# Design review: a minibinder against Rex

The starting design is a 63-residue, three-helix minibinder that lies across a largely helical surface of the redox-sensing transcriptional repressor Rex from Lactobacillus gasseri. All structures and outcomes here are computed, not measured.

Target sequence: MDEIKIPKATARRLPLYYRYLIFLNDEGKEKVSSTELAEAVQVDSASIRRDFSYFGALGKRGYGYDVKNLLNFFKKILNQDTLTNVALVGVGNMGHALLNYNFKRTNNIRISAAFDINPEITGTIMSGVPVYDMSEMKKQLREQQITIAILCVPQTAAQKTANEMFDAGIKGIMNFTPLRLSAPSSVRVQNVDLATELQTLIYFLDSDKDKNKK

Starting binder: SRFSYFFFKIREAYNSGNYDEFLFLLFEFIQFVKDFIPFFTKKDKEEIREFLKEMLDYLEKYF

A model of the two together, with the target as the first chain:
Amino acid sequence: MDEIKIPKATARRLPLYYRYLIFLNDEGKEKVSSTELAEAVQVDSASIRRDFSYFGALGKRGYGYDVKNLLNFFKKILNQDTLTNVALVGVGNMGHALLNYNFKRTNNIRISAAFDINPEITGTIMSGVPVYDMSEMKKQLREQQITIAILCVPQTAAQKTANEMFDAGIKGIMNFTPLRLSAPSSVRVQNVDLATELQTLIYFLDSDKDKNKK
Amino acid sequence: SRFSYFFFKIREAYNSGNYDEFLFLLFEFIQFVKDFIPFFTKKDKEEIREFLKEMLDYLEKYF
Repeated sequence: MDEIKIPKATARRLPLYYRYLIFLNDEGKEKVSSTELAEAVQVDSASIRRDFSYFGALGKRGYGYDVKNLLNFFKKILNQDTLTNVALVGVGNMGHALLNYNFKRTNNIRISAAFDINPEITGTIMSGVPVYDMSEMKKQLREQQITIAILCVPQTAAQKTANEMFDAGIKGIMNFTPLRLSAPSSVRVQNVDLATELQTLIYFLDSDKDKNKK
Repeated sequence: SRFSYFFFKIREAYNSGNYDEFLFLLFEFIQFVKDFIPFFTKKDKEEIREFLKEMLDYLEKYF
């Protein structure tokens, strides 16, 4: 094993650096100084240089760091170097938006197959992803060795569709429906309700709650 | 506001009917907020909170 062991404090800061660099890249910023990084993650700039020294030369002192180079480097070390193919089940407004999302930029996930009941879109390719009829799900998931799926069907179809996914060998579901699924203990369900996510963040960002805690 | 660029981009995507881009940018912003919540100032939190209330209305209107 050629990897260098790094301090726990350094390891804990890596995801923060990565997420901030994604933010900067999306803003179109080409370079970032150690001072700017330090302010963003609340460490001194010497700690930035020390953290990065464990990974070799990533930039020049006084000229900052190339944002895209840092992103590519941290993507690799945060175990983002292998793509996992996932299925999308339900191509409505949310499903179509997720097809364009491109999980590759922030995760090691790629949607490689989609499923829907609408004959107007089955048999087509949307955003580079084949859309299959629901009747093909068991066959396609097996052939493509897909065990993780995103569920975006209407609530009234959610449990029935999930049961078909269990029968097809799905072991993980990202559930975008408002229905809490009944699932076998061998299957992990992650509930991802965007409205609930926003409501939760709004709650935790309430400055009046900070006063009440004290 | 140090977030004004992202607020603008997300609003622009929604208002122009680019709902795919809207959802993508909103996902990215939500994750950024989650990761950096301990480091936000009181002013940051107030600005982000008001923006997220607006985004909740956008979601309910279209999705």

Binder helix 2 spans the site, from target Met94 and Ala97 past Leu194 to Tyr20 and Phe23. Helix 3 follows the target's hydrophobic stripe of Leu198, Leu201, Ile202 and Leu205, while helix 1 reaches target Phe23, Asp26 and Glu27. Each candidate modifies the incumbent, the best design so far.

## 1. Tyr19Val

If Tyr19Val is made, the binder is predicted to bind about equally well. This helix 2 tyrosine only grazes target Ala97 and valine finds no steady partner, so there seems little to lose. The starting design stays.

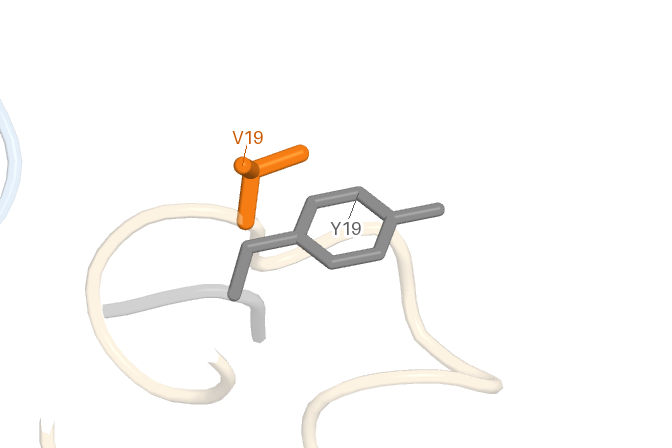
Tyr19Val, old side chain gray and new orange, with no target residue (blue in other close-ups) near enough to draw. The close-ups each come from a single predicted structure, whose polar contacts are dashed; a bond that most other predictions lack is treated as absent in the text.

## 2. Phe32Tyr, Phe36Met, Lys53Ile

The predicted affinity of the Phe32Tyr, Phe36Met and Lys53Ile candidate comes out roughly even with the incumbent, which stays. In helix 2, Tyr32 lets go of target Tyr20 and Phe23, while Met36 moves onto Phe23, perhaps compensating. Position 53 meets target Ile202 either way.

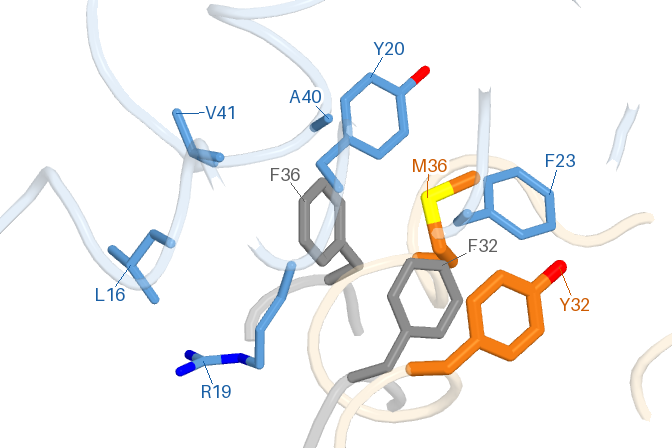
Phe36Met and Phe32Tyr beside target Leu16, Tyr20 and Phe23.

## 3. Met55Phe

Under Met55Phe, the modelled interface becomes far weaker, and the change is dropped. This helix 3 methionine only brushes target Leu198. A rigid ring might disturb the binder's own packing, but the candidate cannot be placed reliably, so contacts offer no explanation.

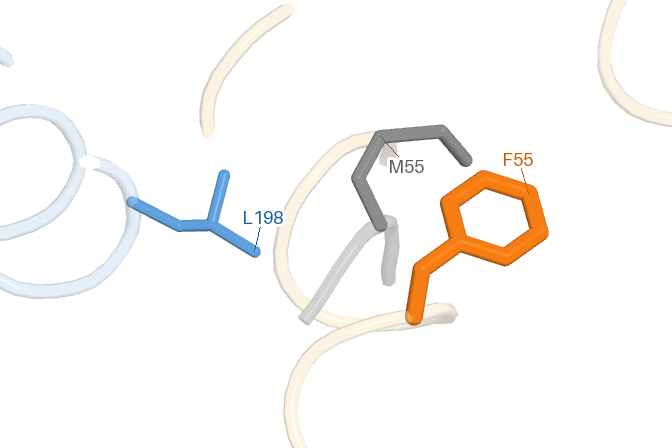
Met55Phe beside target Leu198.

## 4. Tyr19Trp, Glu28Arg, Ile37Val, Arg49Met

For Tyr19Trp, Glu28Arg, Ile37Val and Arg49Met, the prediction is essentially unchanged affinity. Arg28 removes a like-charge pairing with target Asp26, but Val37 largely withdraws from target Phe204 and Leu205, and Trp19 has no lasting contact. Met49 retains arginine's neighbours, target Ile202, Leu205 and Asp206. None is kept.

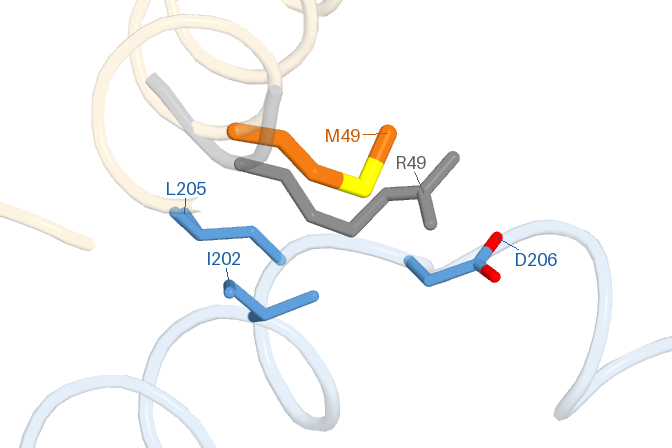
Arg49Met with target Ile202, Leu205 and Asp206.

## 5. Arg49Lys

I'd call Arg49Lys neutral for predicted binding. On helix 3, lysine forms a salt bridge with target Asp206, but leaves Ile202 and sits near the target's positive Lys209. These effects may cancel, and arginine stays.

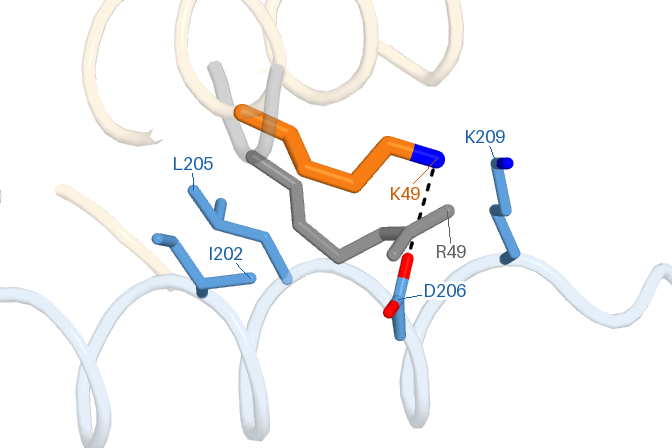
Arg49Lys with target Ile202, Asp206 and Lys209.

## 6. Tyr5Asn, Phe6Arg, Leu56Tyr

If Tyr5Asn, Phe6Arg and Leu56Tyr are made, binding is expected to stay about the same. On helix 1, Asn5 eases away from target Glu27, while Arg6 forms salt bridges with it and Asp26. Tyr56 adds a hydrogen bond to target Gln199. Such polar bonds may merely repay the cost of shedding water. The incumbent stands.

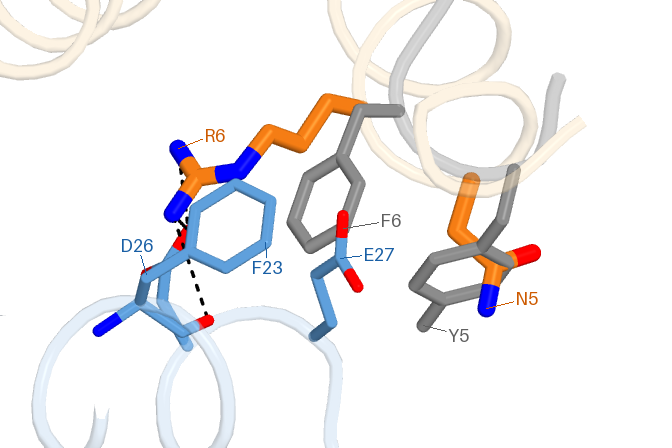
Phe6Arg and Tyr5Asn near target Phe23, Asp26 and Glu27.

## 7. Phe6Tyr, Phe32Tyr, Lys42Asp

The computed affinity with Phe6Tyr, Phe32Tyr and Lys42Asp comes out about level, so none is adopted. Both rings still meet target Phe23, though they leave Asp26 and Tyr20 respectively. Position 42, on helix 3, touches target Ser207 with either charge.

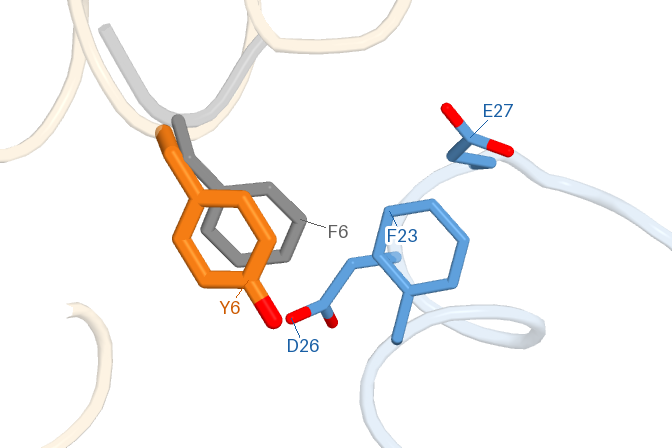
Phe6Tyr near target Phe23, Asp26 and Glu27.

## 8. Phe24Gln, Phe27Met, Lys53Ile

Under Phe24Gln, Phe27Met and Lys53Ile, the modelled interface becomes stronger, and all three carry forward. On helix 2, Met27 keeps target Phe176 and Leu194 and trades Val192 for Leu98 and Tyr101. Gln24 stays on target Tyr101 but leaves Arg105, which now pairs with binder Glu28. Ile53 still meets target Ile202. Flexible methionine may fit its hydrophobic pocket better than a ring, though no change is isolated.

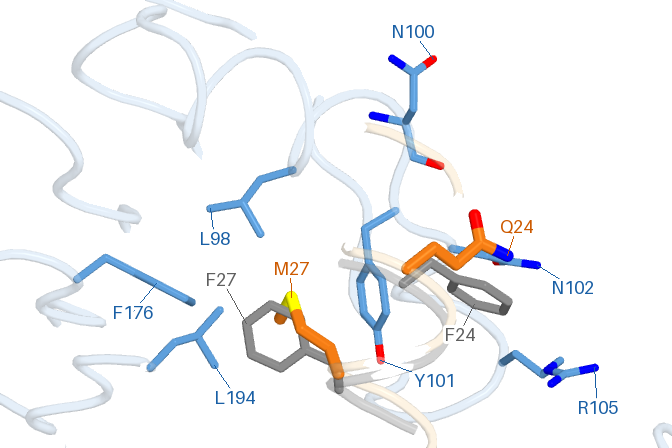
Phe27Met and Phe24Gln among target Leu98, Tyr101, Arg105, Phe176 and Leu194.

## 9. Phe3Met, Leu23Thr, Phe36Gln

For Phe3Met, Leu23Thr and Phe36Gln, the prediction is a loss of affinity. Met3 leaves target Phe23, the shorter Thr23 no longer reaches target Leu98 or Leu194, and Gln36 exchanges target Leu16, Tyr20 and Ala40 for Phe23. Reduced hydrophobic burial is a plausible cause. The incumbent stays.

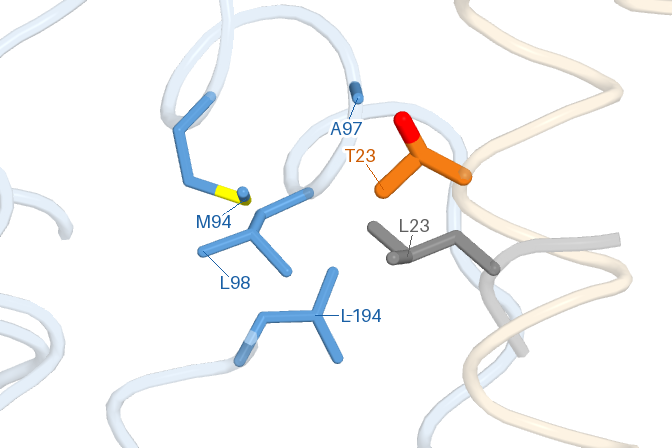
Leu23Thr with target Met94, Ala97, Leu98 and Leu194.

## 10. Phe3Lys, Tyr19Lys, Phe32Tyr, Ile37Glu

I'd call Phe3Lys, Tyr19Lys, Phe32Tyr and Ile37Glu together a big winner for predicted binding, and they join the incumbent. Lys3 leaves target Phe23, while Lys19, Tyr32 and Glu37 only skim target Asn93, Phe23 and Leu205 respectively. The whole binder shifts, however: its Arg2 gains a salt bridge with target Asp26, and its Asp20 a hydrogen bond to target Asn93. A more polar surface may favor this new seating, but no single change can take the credit.

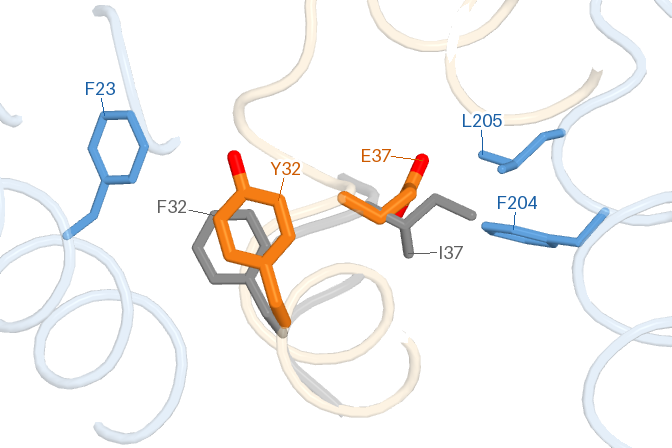
Ile37Glu and Phe32Tyr near target Phe23, Phe204 and Leu205, with the old binder overlaid on the new pose.

## 11. Asp20Pro

If Asp20Pro is made, the binder is predicted to bind better, so proline is kept. It replaces the hydrogen bond to target Asn93 with packing and still rests against His96. Near the start of helix 2, proline may steady the backbone while sparing the cost of burying a charge.

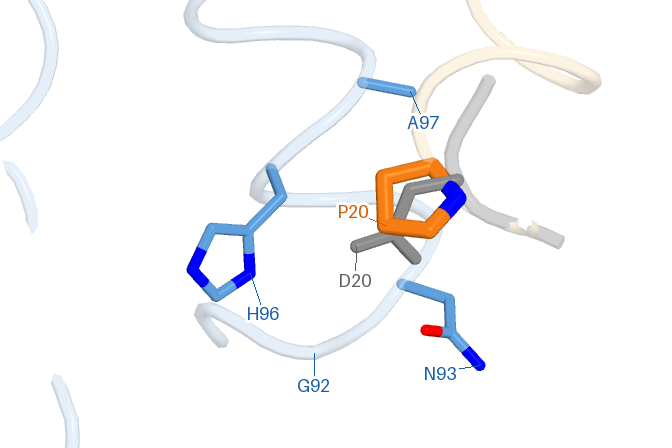
Asp20Pro beside target Asn93 and His96.

## 12. Arg2Lys, Met27Leu, Phe40Leu, Leu52Phe

The predicted affinity with Arg2Lys, Met27Leu, Phe40Leu and Leu52Phe comes out about even. Lys2 loses the salt bridge to target Asp26, Leu27 retains only target Leu98 and Tyr101, and loop residue Leu40 scarcely reaches target Phe23. Phe52 adds target Leu198 and Leu205, possibly offsetting those losses. The incumbent stands.

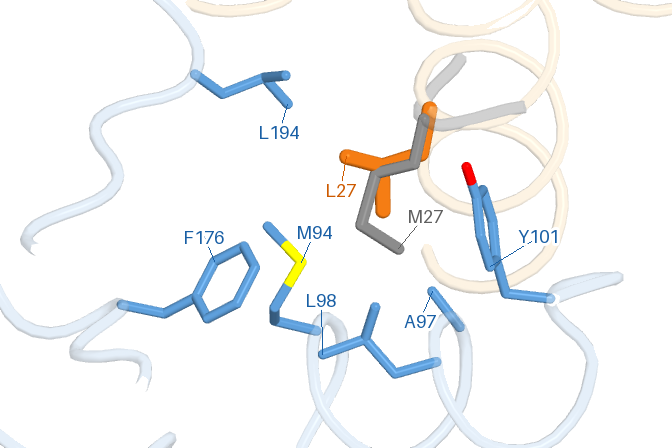
Met27Leu among target Met94, Leu98, Tyr101 and Leu194.

## 13. Ser1Tyr, Pro20Met, Leu23His, Gln24Thr

Under Ser1Tyr, Pro20Met, Leu23His and Gln24Thr, the modelled interface becomes much weaker, and all are dropped. Terminal Tyr1 adds packing around target Glu27, but Met20 and His23 both leave target Asn93. Thr24 bonds to the target backbone at Ala97 instead of Asn100. Losing proline and setting polar histidine against target Met94 could each contribute.

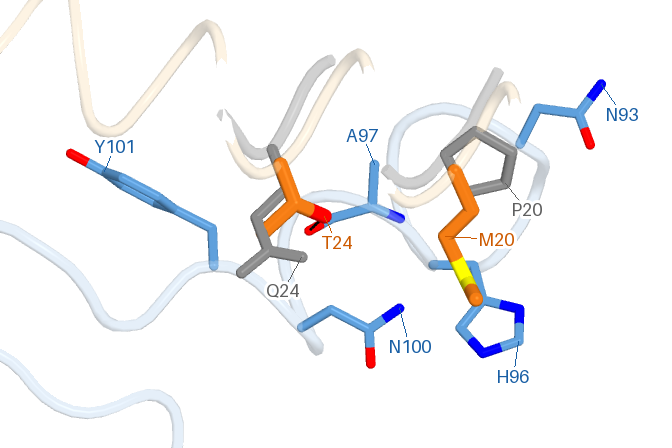
Gln24Thr and Pro20Met with target Asn93, His96, Ala97 and Asn100.

## 14. Asp35Leu

For Asp35Leu, the prediction is lower affinity. On helix 2, leucine touches target Arg19, Ile22, Arg105 and Thr106, but forfeits the salt bridge to Arg105. In this basic patch, the charge pair appears worth more than extra packing. Aspartate stays.

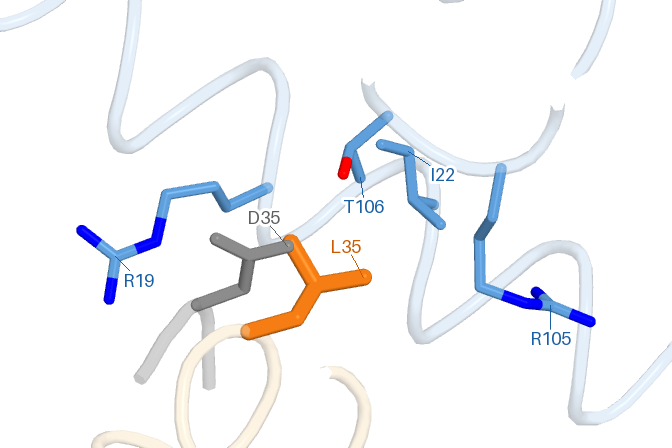
Asp35Leu with target Arg19, Ile22, Arg105 and Thr106.

## 15. Met27Trp

I'd call Met27Trp a loser for predicted binding. Tryptophan extends to target Met174, Phe176 and Val192, yet binder Lys19 and Pro20 lose target Asn93 and His96 respectively. The bulky ring may lever the start of helix 2 away. Methionine stays.

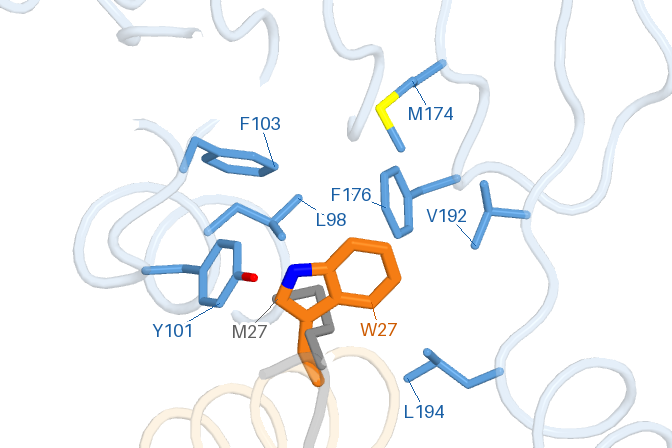
Met27Trp among target Tyr101, Met174, Phe176 and Val192.

## 16. Met27Leu, Phe36Met, Met55Ala

If Met27Leu, Phe36Met and Met55Ala are made, the binder is expected to bind about equally well. Leu27 holds target Leu98, Tyr101 and Leu194, Met36 keeps target Arg19 and Phe23, and Ala55 remains at the fringe of target Leu198. Enough hydrophobic contact seems to survive, but the incumbent is not replaced.

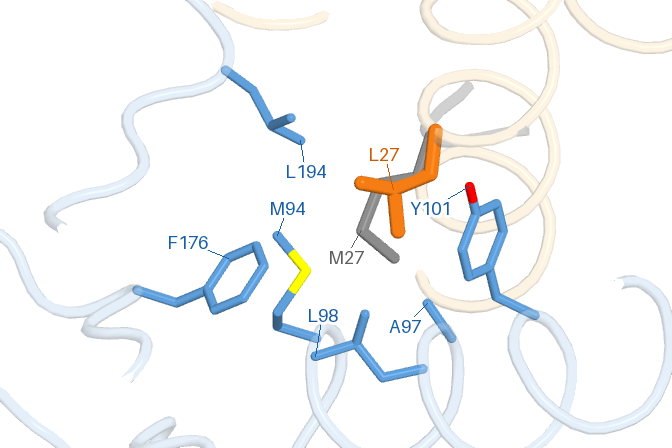
Met27Leu beside target Leu98, Tyr101 and Leu194.

## 17. Leu23Trp, Gln24Leu, Phe39Leu, Lys42His

The computed affinity with Leu23Trp, Gln24Leu, Phe39Leu and Lys42His falls behind the incumbent, which stays. Leu24 cannot hydrogen-bond to the backbone of target Asn100, and Leu39 keeps only target Tyr20, giving up Leu16, Arg19 and Phe23. These losses may outweigh the added reach of Trp23 to target Leu194 and His42 to target Ser207 and Lys211.

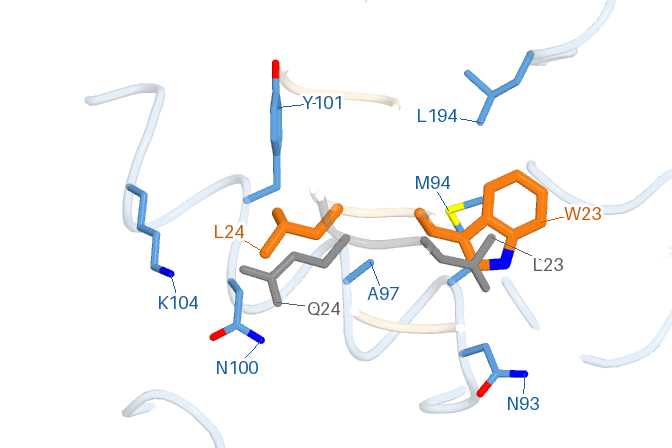
Leu23Trp and Gln24Leu with target Asn93, Met94, Asn100 and Leu194.

## The resulting design

Candidate 11 is the best overall, predicted to bind far better than the start and modelled with a confident interface. It carries Phe3Lys, Tyr19Lys, Asp20Pro, Phe24Gln, Phe27Met, Phe32Tyr, Ile37Glu and Lys53Ile.

Final binder: SRKSYFFFKIREAYNSGNKPEFLQLLMEFIQYVKDFEPFFTKKDKEEIREFLIEMLDYLEKYF

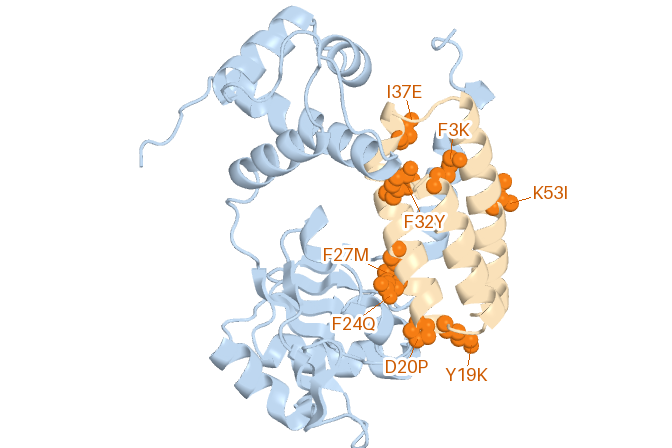
The final complex, target pale blue and binder pale orange, with changed side chains as orange spheres.

## What Rex wants from a binder

Along binder helix 2, the predictions favor proline at 20 against target Asn93 and His96, a medium-sized, flexible hydrophobe at 27 against target Leu98 and Tyr101, and an acid at 35 facing target Arg105. Grouped changes suggest, less firmly, keeping Leu23, a hydrogen-bonding Gln24, a hydrophobe at 36 and aromatic Phe39, with more polar residues at peripheral positions 3, 19, 32 and 37.

The favored pose also covers the target's Leu194 to Leu205 stripe with aliphatic binder residues at 26, 30, 33, 48, 52, 53, 56 and 59, though most of these are untested.

The predictions disfavor tryptophan at 27, leucine at 35 and especially phenylalanine at 55. They favor side chains that fit and pair charges over those that simply touch more of the target.